Substitutions in a minibinder against the FMN reductase RutF

The target was the FMN reductase (NADH) RutF from Pseudomonadota.

Target sequence: MQSQTLLADTPLQSPYVEKQDFRDAMARLGSAVNIITTDGPAGRAGFTASAVCSVTDTPPTLLVCLNRSASVYSVFKQNQTLCVNTLAAEHESLSNLFGGKTPMELRFSAARWSTLATGSPILHGAVVSFDCQIGQIVSVGTHDIFFCQALALTRNDDSHGLAYFDRRYHSLLKQ

Starting binder sequence: DDDDDDFFLEDSEEIEFEDADGNELRIRFYYVLRRNEDGDERVIGYILIILDDNGKILFAQYIDPDDDDDFFDFF

Here is the predicted structure of the unmutated complex.
Amino acid sequence: MQSQTLLADTPLQSPYVEKQDFRDAMARLGSAVNIITTDGPAGRAGFTASAVCSVTDTPPTLLVCLNRSASVYSVFKQNQTLCVNTLAAEHESLSNLFGGKTPMELRFSAARWSTLATGSPILHGAVVSFDCQIGQIVSVGTHDIFFCQALALTRNDDSHGLAYFDRRYHSLLKQ
Amino acid sequence: DDDDDDFFLEDSEEIEFEDADGNELRIRFYYVLRRNEDGDERVIGYILIILDDNGKILFAQYIDPDDDDDFFDFF
């Protein structure tokens, strides 16, 4: 029972869930939908994201995840600022516009924008916007986690929210 | 077996805007759905279309929510 027994004990596959099973499960997690924007020395960019979470309020910090292979990655990294624009119910088409490969200038033309502290575009009609300085960055697999300190914010207390669940958009009606 | 599945589109809302040159444009968005033999439906993708005011297609894209190269966060 010598050397060949050792070879039979070697695992042939990953201990982790399959990639597609993980994606299918994450699609049912349910989340708000956001457009993350920046404008600074490296230019203007934006992308659609659901990987946003609060971290702490001391100082006011949220996180944003971004694939290092995304075409917009270097723009965010170099500008060191961003705005998290949480989408309202009417922003379904805008979400898909920023989530695809549409030319950047055309994306921004589809809505109205302002600025506050950083110069990052603030979406008119967003449920909330968090205008942030990018702080610590941590790499995990294909993505970076950007920990962002909010310098300014806006709120639209009359808006209905937008959720993404089971690969569909859903309105979150303000009661 | 695969030939038994049905594929269809579901409309979403249309928005209108102007580009930087003042041209009026419209965005249409569709879910792409697959229905199996048991009647179960699931979204498999999205179609985004940008049209001018005459209905000419200026830009069209199929969006695969499982493609890591297409600005993530739909998985």
């Amino acid at each position: 029972m010598q050397s060949q027994t050792l070879l039979a004990d070697t695992p042939l596959q990953s201990p982790y869930v399959e990639k597609q099973d993980f994606r299918d499960a994450m699609a049912r997690l349910g989340s708000a939908v956001n457009i993350i924007t920046t404008d600074g020395p490296a230019g203007r960019a934006g992308f659609t994201a659901s990987a946003v979470c609060s971290v702490t309020d001391t100082p006011p910090t949220l996180l944003v995840c971004l694939n290092r292979s995304a075409s917009v990655y270097s723009v965010f990294k170099q500008n060191q600022t961003l705005c998290v624009n949480t989408l309202a119910a009417e922003h379904e088409s805008l979400s898909n516009l920023f989530g695809g490969k549409t030319p950047m200038e055309l994306r921004f033309s589809a809505a109205r924008w302002s600025t506050l502290a950083t110069g990052s575009p603030i979406l008119h009609g967003a449920v909330v916007s968090f205008d942030c300085q990018i702080g610590q960055i941590v790499s995990v697999g294909t993505h970076d986690i950007f920990f962002c300190q909010a310098l300014a914010l806006t709120r639209n207390d009359d808006s209905h929210g937008l959720a993404y669940f089971d690969r569909r958009y859903h309105s979150l009606l303000k009661q | 077996d695969d030939d038994d599945d049905d594929f269809f589109l579901e409309d979403s809302e249309e928005i209108e805007f102007e580009d930087a040159d003042g041209n009026e444009l419209r965005i249409r968005f569709y879910y792409v759905l697959r229905r199996n033999e048991d009647g179960d439906e699931r979204v498999i993708g999205y179609i985004l279309i940008i049209l001018d005011d005459n209905g000419k297609i200026l830009f069209a894209q199929y969006i695969d929510p499982d493609d890591d190269d297409d600005f993530f966060d739909f998985f």

All structures and binding outcomes described here were computational predictions, and none came from an assay.

Trial 1 made R42K in the binder's third strand, where arginine had no steady contact with the target. Predicted affinity stayed about the same, and the starting design remained the reference, the best design so far. The variant could not be placed confidently on the target, so this was only weak evidence that the position was indifferent.

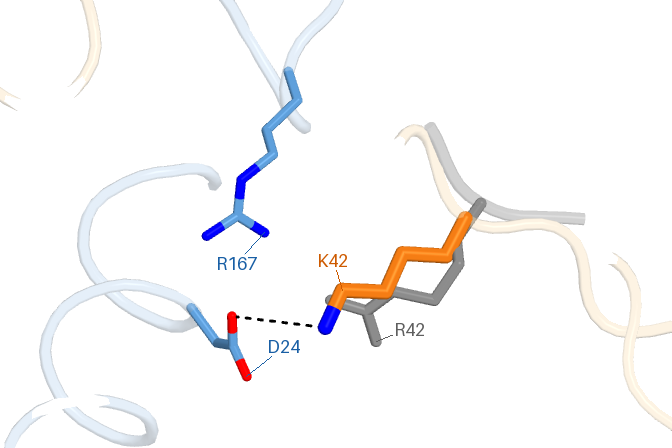
R42K with target D24 and R167, the old side chain in gray, the new in orange and target residues in blue. These views use one predicted model apiece and draw its polar contacts as dashes; the description keeps to bonds found in a majority of the models.

Trial 2 made A20E in a binder loop, where alanine grazed the target's E105 and S109. Of the two designs, the variant was the better predicted binder, and it became the reference. Glutamate formed a salt bridge with target R44, while binder F71 gained packing on target T48 and Y169. These gains probably outweighed repulsion from nearby E105.

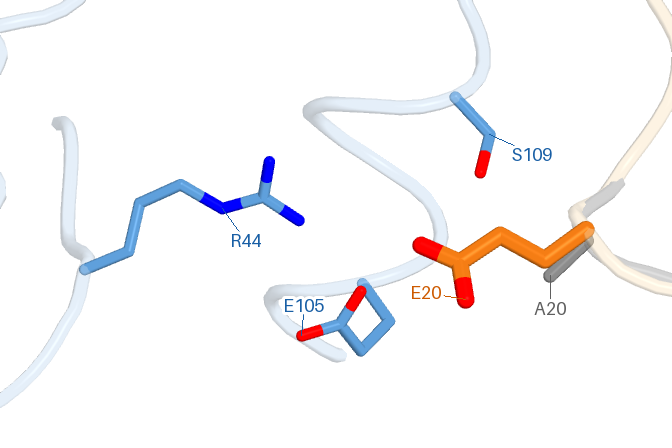
A20E with target R44, E105 and S109.

Trial 3 made D70E in the binder's tail, its C-terminal loop, where aspartate formed a salt bridge with target K101. The substitution roughly preserved predicted binding and was not kept. The longer acid retained the bridge and hydrogen-bonded to target S71, but binder F71 lost its recently gained packing, perhaps cancelling the benefit.

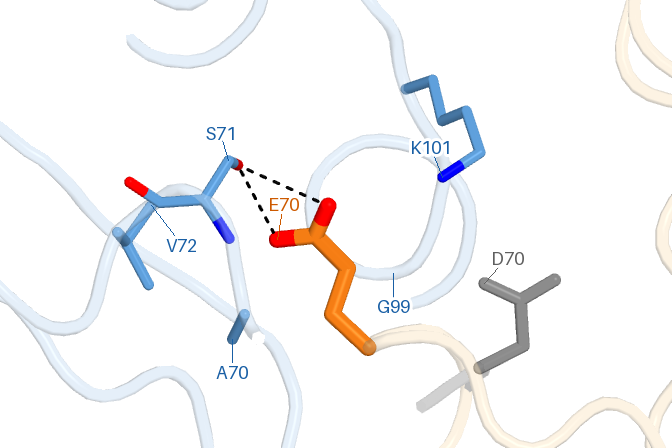
D70E with target A70, S71, V72, G99 and K101.

Trial 4 made Q61E+F72Q. Binder Q61, in the fourth strand, lay against target G100 and K101, hydrogen-bonding to the latter's backbone; F72, in the tail, packed on target Y164. Predicted binding was enhanced, and both substitutions were carried forward. E61 added hydrogen bonds to target T102, while Q72 lay against target L66 and bonded to the backbone of N67. Either set of polar contacts could have supplied the gain.

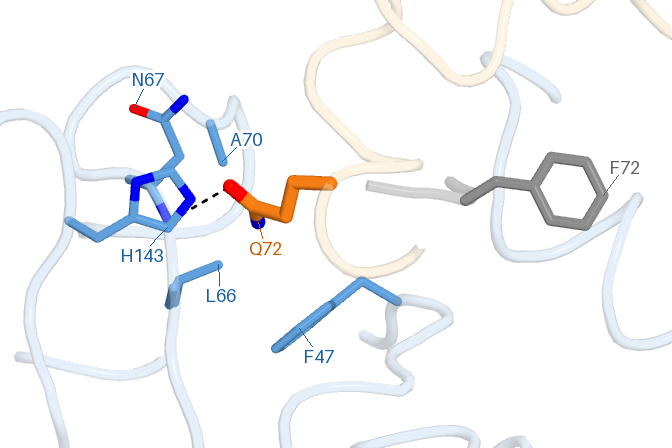
F72Q with target F47, L66, N67, A70 and H143, the old binder overlaid on the new pose.

Trial 5 made Y31M+L48E+P65R+F71Q. Y31, in the second strand, packed on target R168 and hydrogen-bonded to E92 and the Y169 backbone. L48, in the third, covered target N96 and L97. In the tail, P65 grazed target Y164, and F71 packed and bonded at target G99. The variant's affinity was estimated to be far lower than the reference's. No reliable pose emerged, so the cause was uncertain, although removing two rings and putting a charge against a leucine were plausible costs.

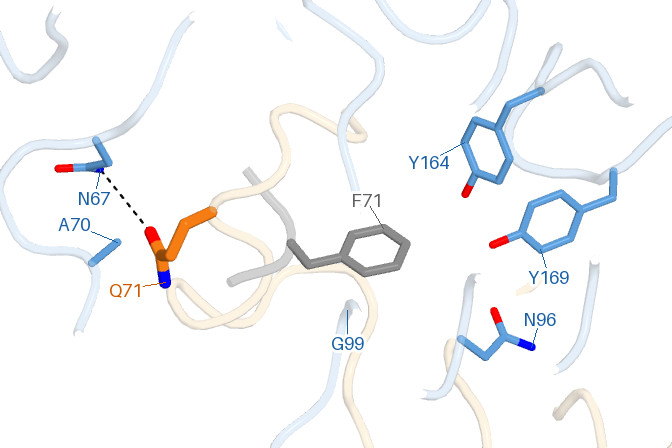
F71Q with target N67, A70, N96, G99, Y164 and Y169.

Trial 6 made L25R+L33I+E61K+F71D. The second-strand leucines L25 and L33 brushed target L106 and R168 respectively; E61 bonded to target K101 and T102, and F71 rested on target G99. Together the substitutions lowered predicted affinity sharply. The pose shifted, with R25 finding no steady partner and I33 still peripheral. D71 gained a salt bridge to target R107, but K61 lost the hydrogen bonds and brought positive charge beside target K101, one possible cause among several.

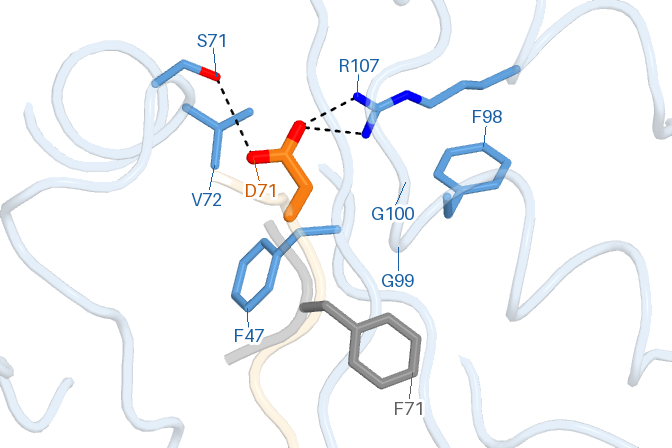
F71D with target F47, S71, V72, F98, G99, G100 and R107.

Trial 7 made D66Q+D68W+Q72N+F74W, all in the tail. D66 bonded to target Q20 and formed a salt bridge with R167, D68 paired with target K101, Q72 reached target L66 and N67, and F74 packed on target Y164. Of the two designs, the reference was predicted to bind better. Both salt bridges disappeared, and the shorter N72 made only glancing contacts. W68 packed on target G99 and W74 on target T48, Y164 and Y169, but the added bulk apparently did not repay the polar losses.

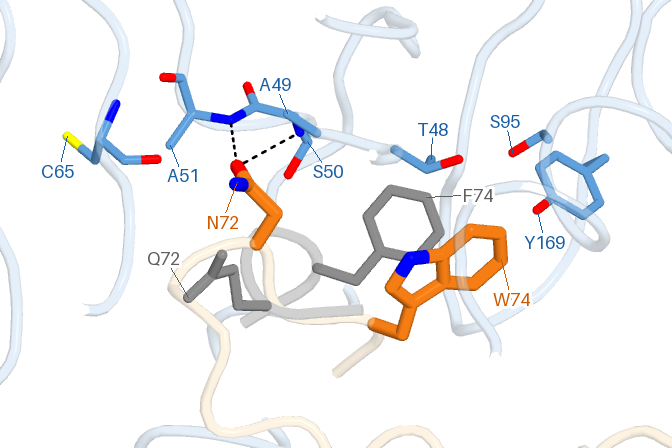
Q72N and F74W with target T48, A49, S50, A51, C65, S95 and Y169.

Trial 8 made F17M+F59Y+D66N. F17, in the first strand, covered target L106, S109 and A110; F59, in the fourth, covered target K101, T102 and P103; D66 paired with target R167. Built into the reference, the set loosened predicted binding. M17 kept the same partners, Y59 retained only T102, and neutral N66 lost the salt bridge. That loss echoed the previous trial, though neither isolated it.

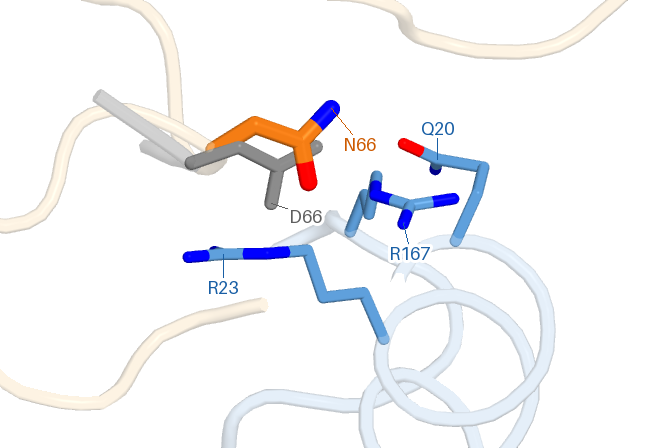
D66N with target Q20, R23 and R167.

Trial 9 made D66E+Q72V+F74W+F75Y. D66, Q72 and F74 had the partners described in trial 7, and the terminal F75 packed on target F22, R23 and H143. What followed was a large predicted impairment. E66 preserved the bridge to R167, and W74 packed broadly. However, V72 lost steady contact, and Y75 left F22 and H143 for target M26 and A27, suggesting that the tail had lost useful anchors.

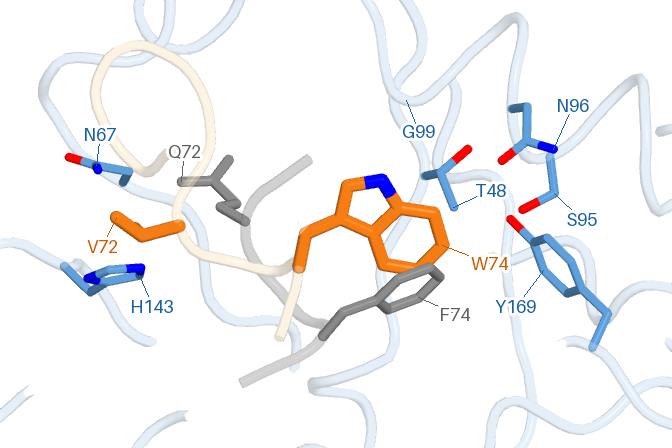
F74W and Q72V with target T48, N67, S95, N96, G99, H143 and Y169.

Trial 10 made I50L in the third strand, where isoleucine packed on target L106. The variant's affinity was estimated to be lower than the reference's. Leucine scarcely reached L106, and binder D68 and Q72 lost contacts as well. Because the two residues are isomers, the cause was probably shape: isoleucine branches nearer the backbone and generally suits strands better.

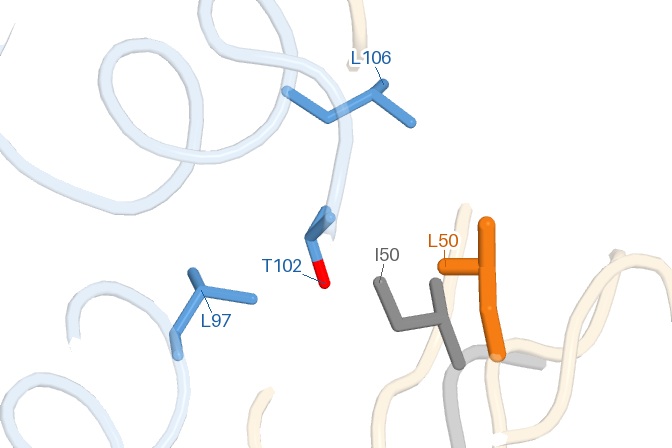
I50L with target L97, T102 and L106.

Trial 11 made E61M, replacing the glutamate that hydrogen-bonded to target K101 and T102. This lowered predicted affinity. Methionine still packed along target G100, K101 and T102 but made no hydrogen bonds there. The loop's polar groups seemed to favor a partner that could accept such bonds.

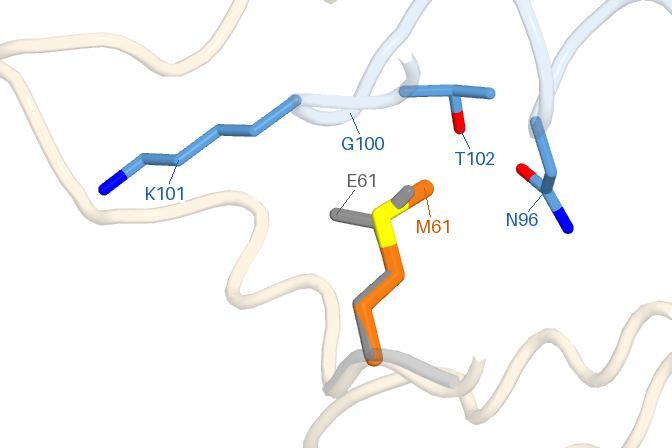
E61M with target N96, G100, K101 and T102.

Trial 12 made I15L+D70E+D73P+F74Y. I15, in the first strand, packed on target S93. In the tail, D70 now engaged target S71 and R107, D73 bonded through its backbone to target S50, and F74 lay on target Y164. The better predicted binder was the variant, which became the reference. L15 kept S93, E70 packed on target A70, S71 and K101, and P73 added packing on Y164. Y74 reached target M26 and A27 and hydrogen-bonded to R167. A better-seated tail may have offset E61's loss of its bonds to T102. D70E alone had been neutral in an earlier reference, and no single substitution could be credited.

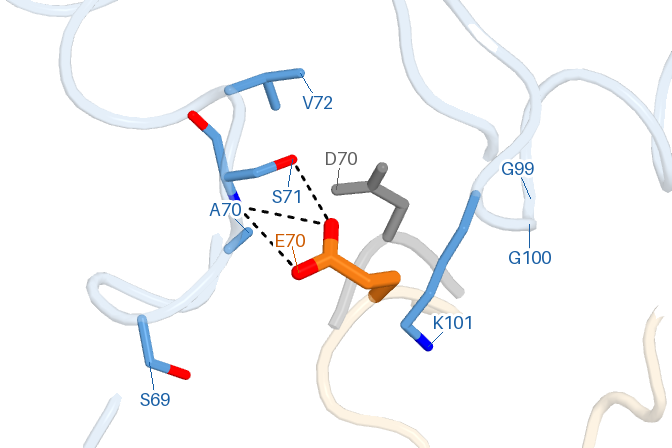
D70E with target S69, A70, S71, V72, G99, G100 and K101.

Trial 13 made E13S+E20A+V43I+Y74F. E13, in the first strand, packed and bonded at target S93 beside E92; E20 lay against target E105; V43, in the third strand, packed on target R167 and R168; Y74 bonded to R167. The combination loosened predicted binding, despite removing two like-charge pairings. S13 and A20 made less contact, I43 kept valine's partners, and F74, lacking a hydroxyl, lost the bond to R167. Any of those losses could have contributed.

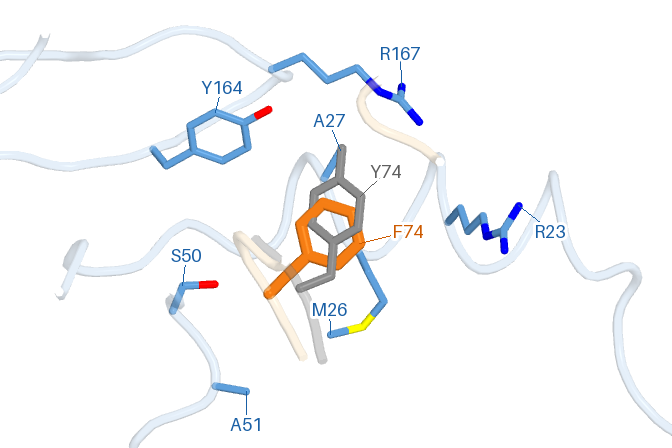
Y74F with target R23, M26, A27, S50, A51, Y164 and R167.

Trial 14 made V43Y+L48M+F59N. V43 packed on target R167 and R168, L48 on target N96 and L97, and F59 on target K101 through P103. There was little net effect on predicted binding, and the reference stayed. Y43 hydrogen-bonded to R168, M48 kept L97, and N59 had no steady contact. The ring at position 59 thus looked dispensable, unless gains elsewhere masked its loss.

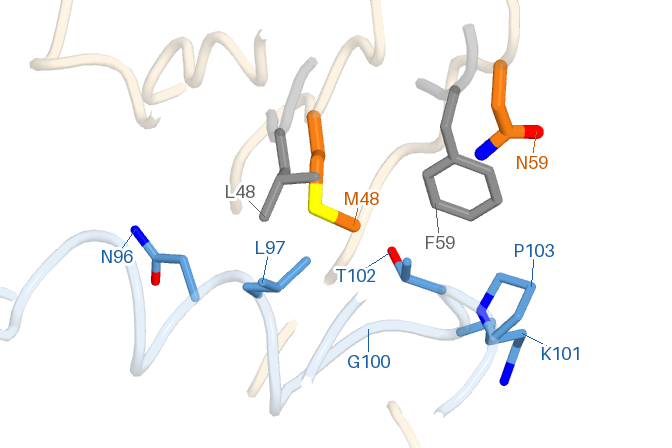
L48M and F59N with target N96, L97, G100, K101, T102 and P103.

Trial 15 made F59Q+D69T+P73V. F59 covered target K101 through P103, D69 in the tail skimmed target N67, S69 and A70, and P73 contacted target S50 and Y164. The variant's affinity was estimated to be higher, and it became the reference. Q59 hydrogen-bonded to target T102, as binder E61 did once more. T69 packed on S69 and A70, and V73 kept proline's contacts. Bonding at T102 and closer tail packing were both plausible explanations.

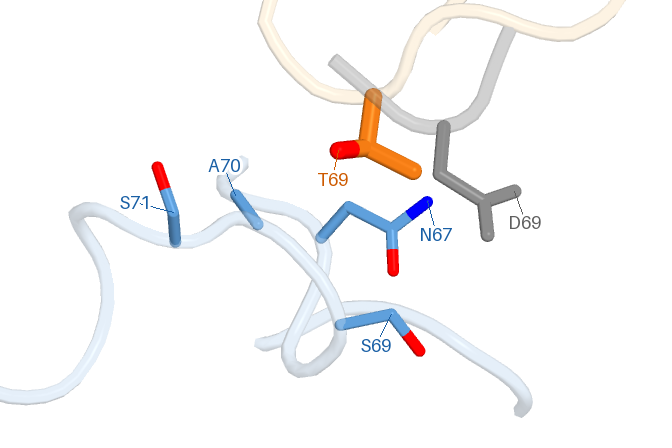
D69T with target N67, S69, A70 and S71.

Trial 16 made Q59F+V73P+F75Q. Q59 bonded to target T102, V73 contacted target S50 and Y164, and F75 packed on target F22 and H143, bonding to the latter through its backbone. These substitutions greatly lowered predicted affinity. F59 regained its former packing, P73 lacked the S50 bond, and Q75 had no steady partner. Since F59 and P73 had both belonged to an earlier reference, suspicion fell mainly on losing the terminal ring, though this was not tested alone.

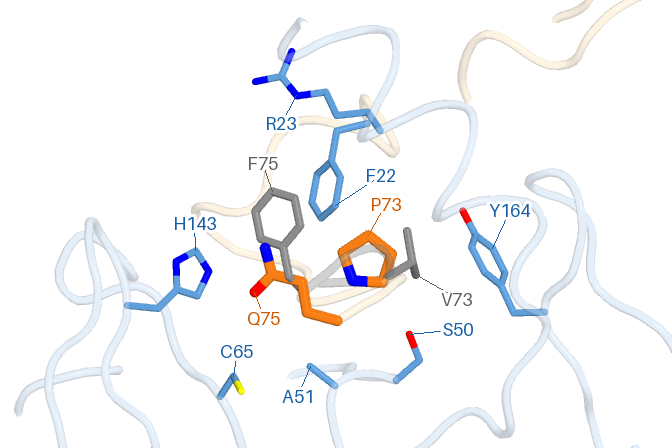
F75Q and V73P with target F22, R23, S50, A51, C65, H143 and Y164.

Trial 17 made Y31H+F75Q. Y31 packed on target R168 and bonded to the Y169 backbone, while F75 sat against target F22 and H143. Of the two designs, the reference was by far the better predicted binder. H31 made no steady contact, and Q75 only brushed target R23. With both aromatic contacts gone, their separate costs could not be read from this trial.

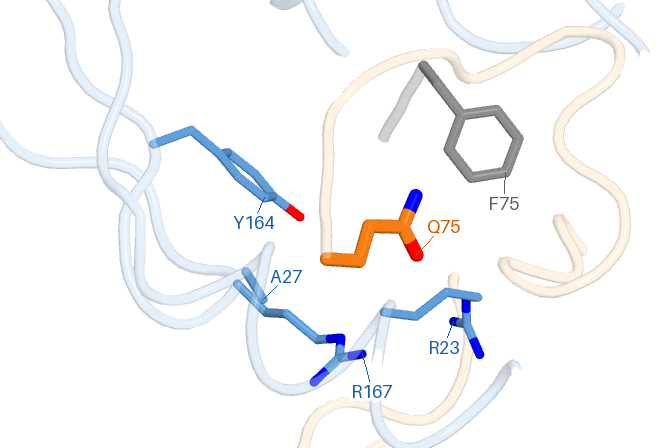
F75Q with target R23, A27, Y164 and R167, the old binder overlaid on the new pose.

Trial 18 made Y31H alone, again replacing the tyrosine that met target R168 and Y169. The substitution greatly loosened predicted binding. Histidine hydrogen-bonded to target E92 but lost both of tyrosine's partners, and binder F29 lost its packing on Y169. Tyrosine's larger ring and far-reaching hydroxyl probably fitted this site together. Y31H therefore sufficed for a large drop, so trial 17 said little about F75Q.

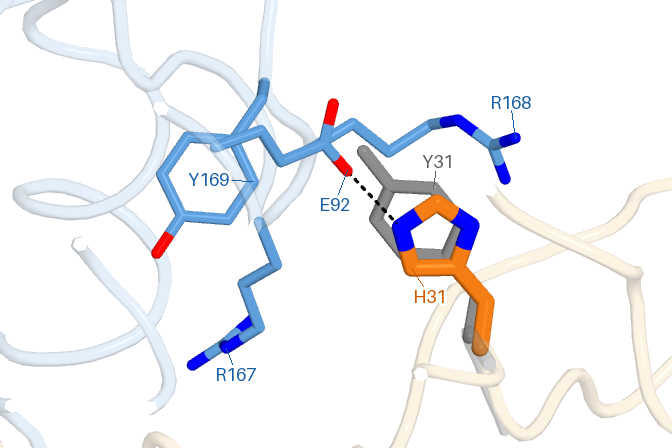
Y31H with target E92, R167, R168 and Y169.

The best design overall came from trial 15. It carried I15L+A20E+F59Q+Q61E+D69T+D70E+F72Q+D73V+F74Y and was predicted to bind far better than the start, with a confidently modelled interface.

Final binder sequence: DDDDDDFFLEDSEELEFEDEDGNELRIRFYYVLRRNEDGDERVIGYILIILDDNGKILQAEYIDPDDDTEFQVYF

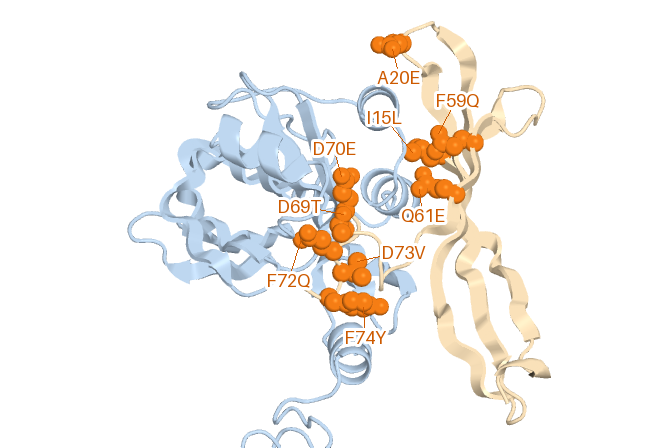
The final complex, with the target in pale blue, the binder in pale orange and side chains differing from the start as orange spheres.

On the binder's strands, the predictions favored nonpolar side chains at 15, 17, 27, 29 and 48, covering the target's helical surface around S93, L97 and L106, although most were not tested singly. Single substitutions gave the clearest preferences: tyrosine over histidine at 31 against target R168 and Y169, isoleucine over leucine at 50, glutamate over methionine at 61 against target K101 and T102, and glutamate over alanine at 20, although its salt bridge did not persist in the final model.

Combined substitutions gave more tentative guidance. The predictions favored an acid at 66 facing target R167, glutamine at 72 reaching the backbone of target N67, tyrosine at 74 against target M26, A27 and R167, and phenylalanine at 75 against target F22 and H143. Position 59 could be polar, and either acid served at 70. The changes to avoid were those that accompanied weaker predicted binding: replacing Y31 or F75, shortening Q72, neutralizing D66, placing a charge at 48 against target L97, or putting a positive or nonpolar side chain at 61.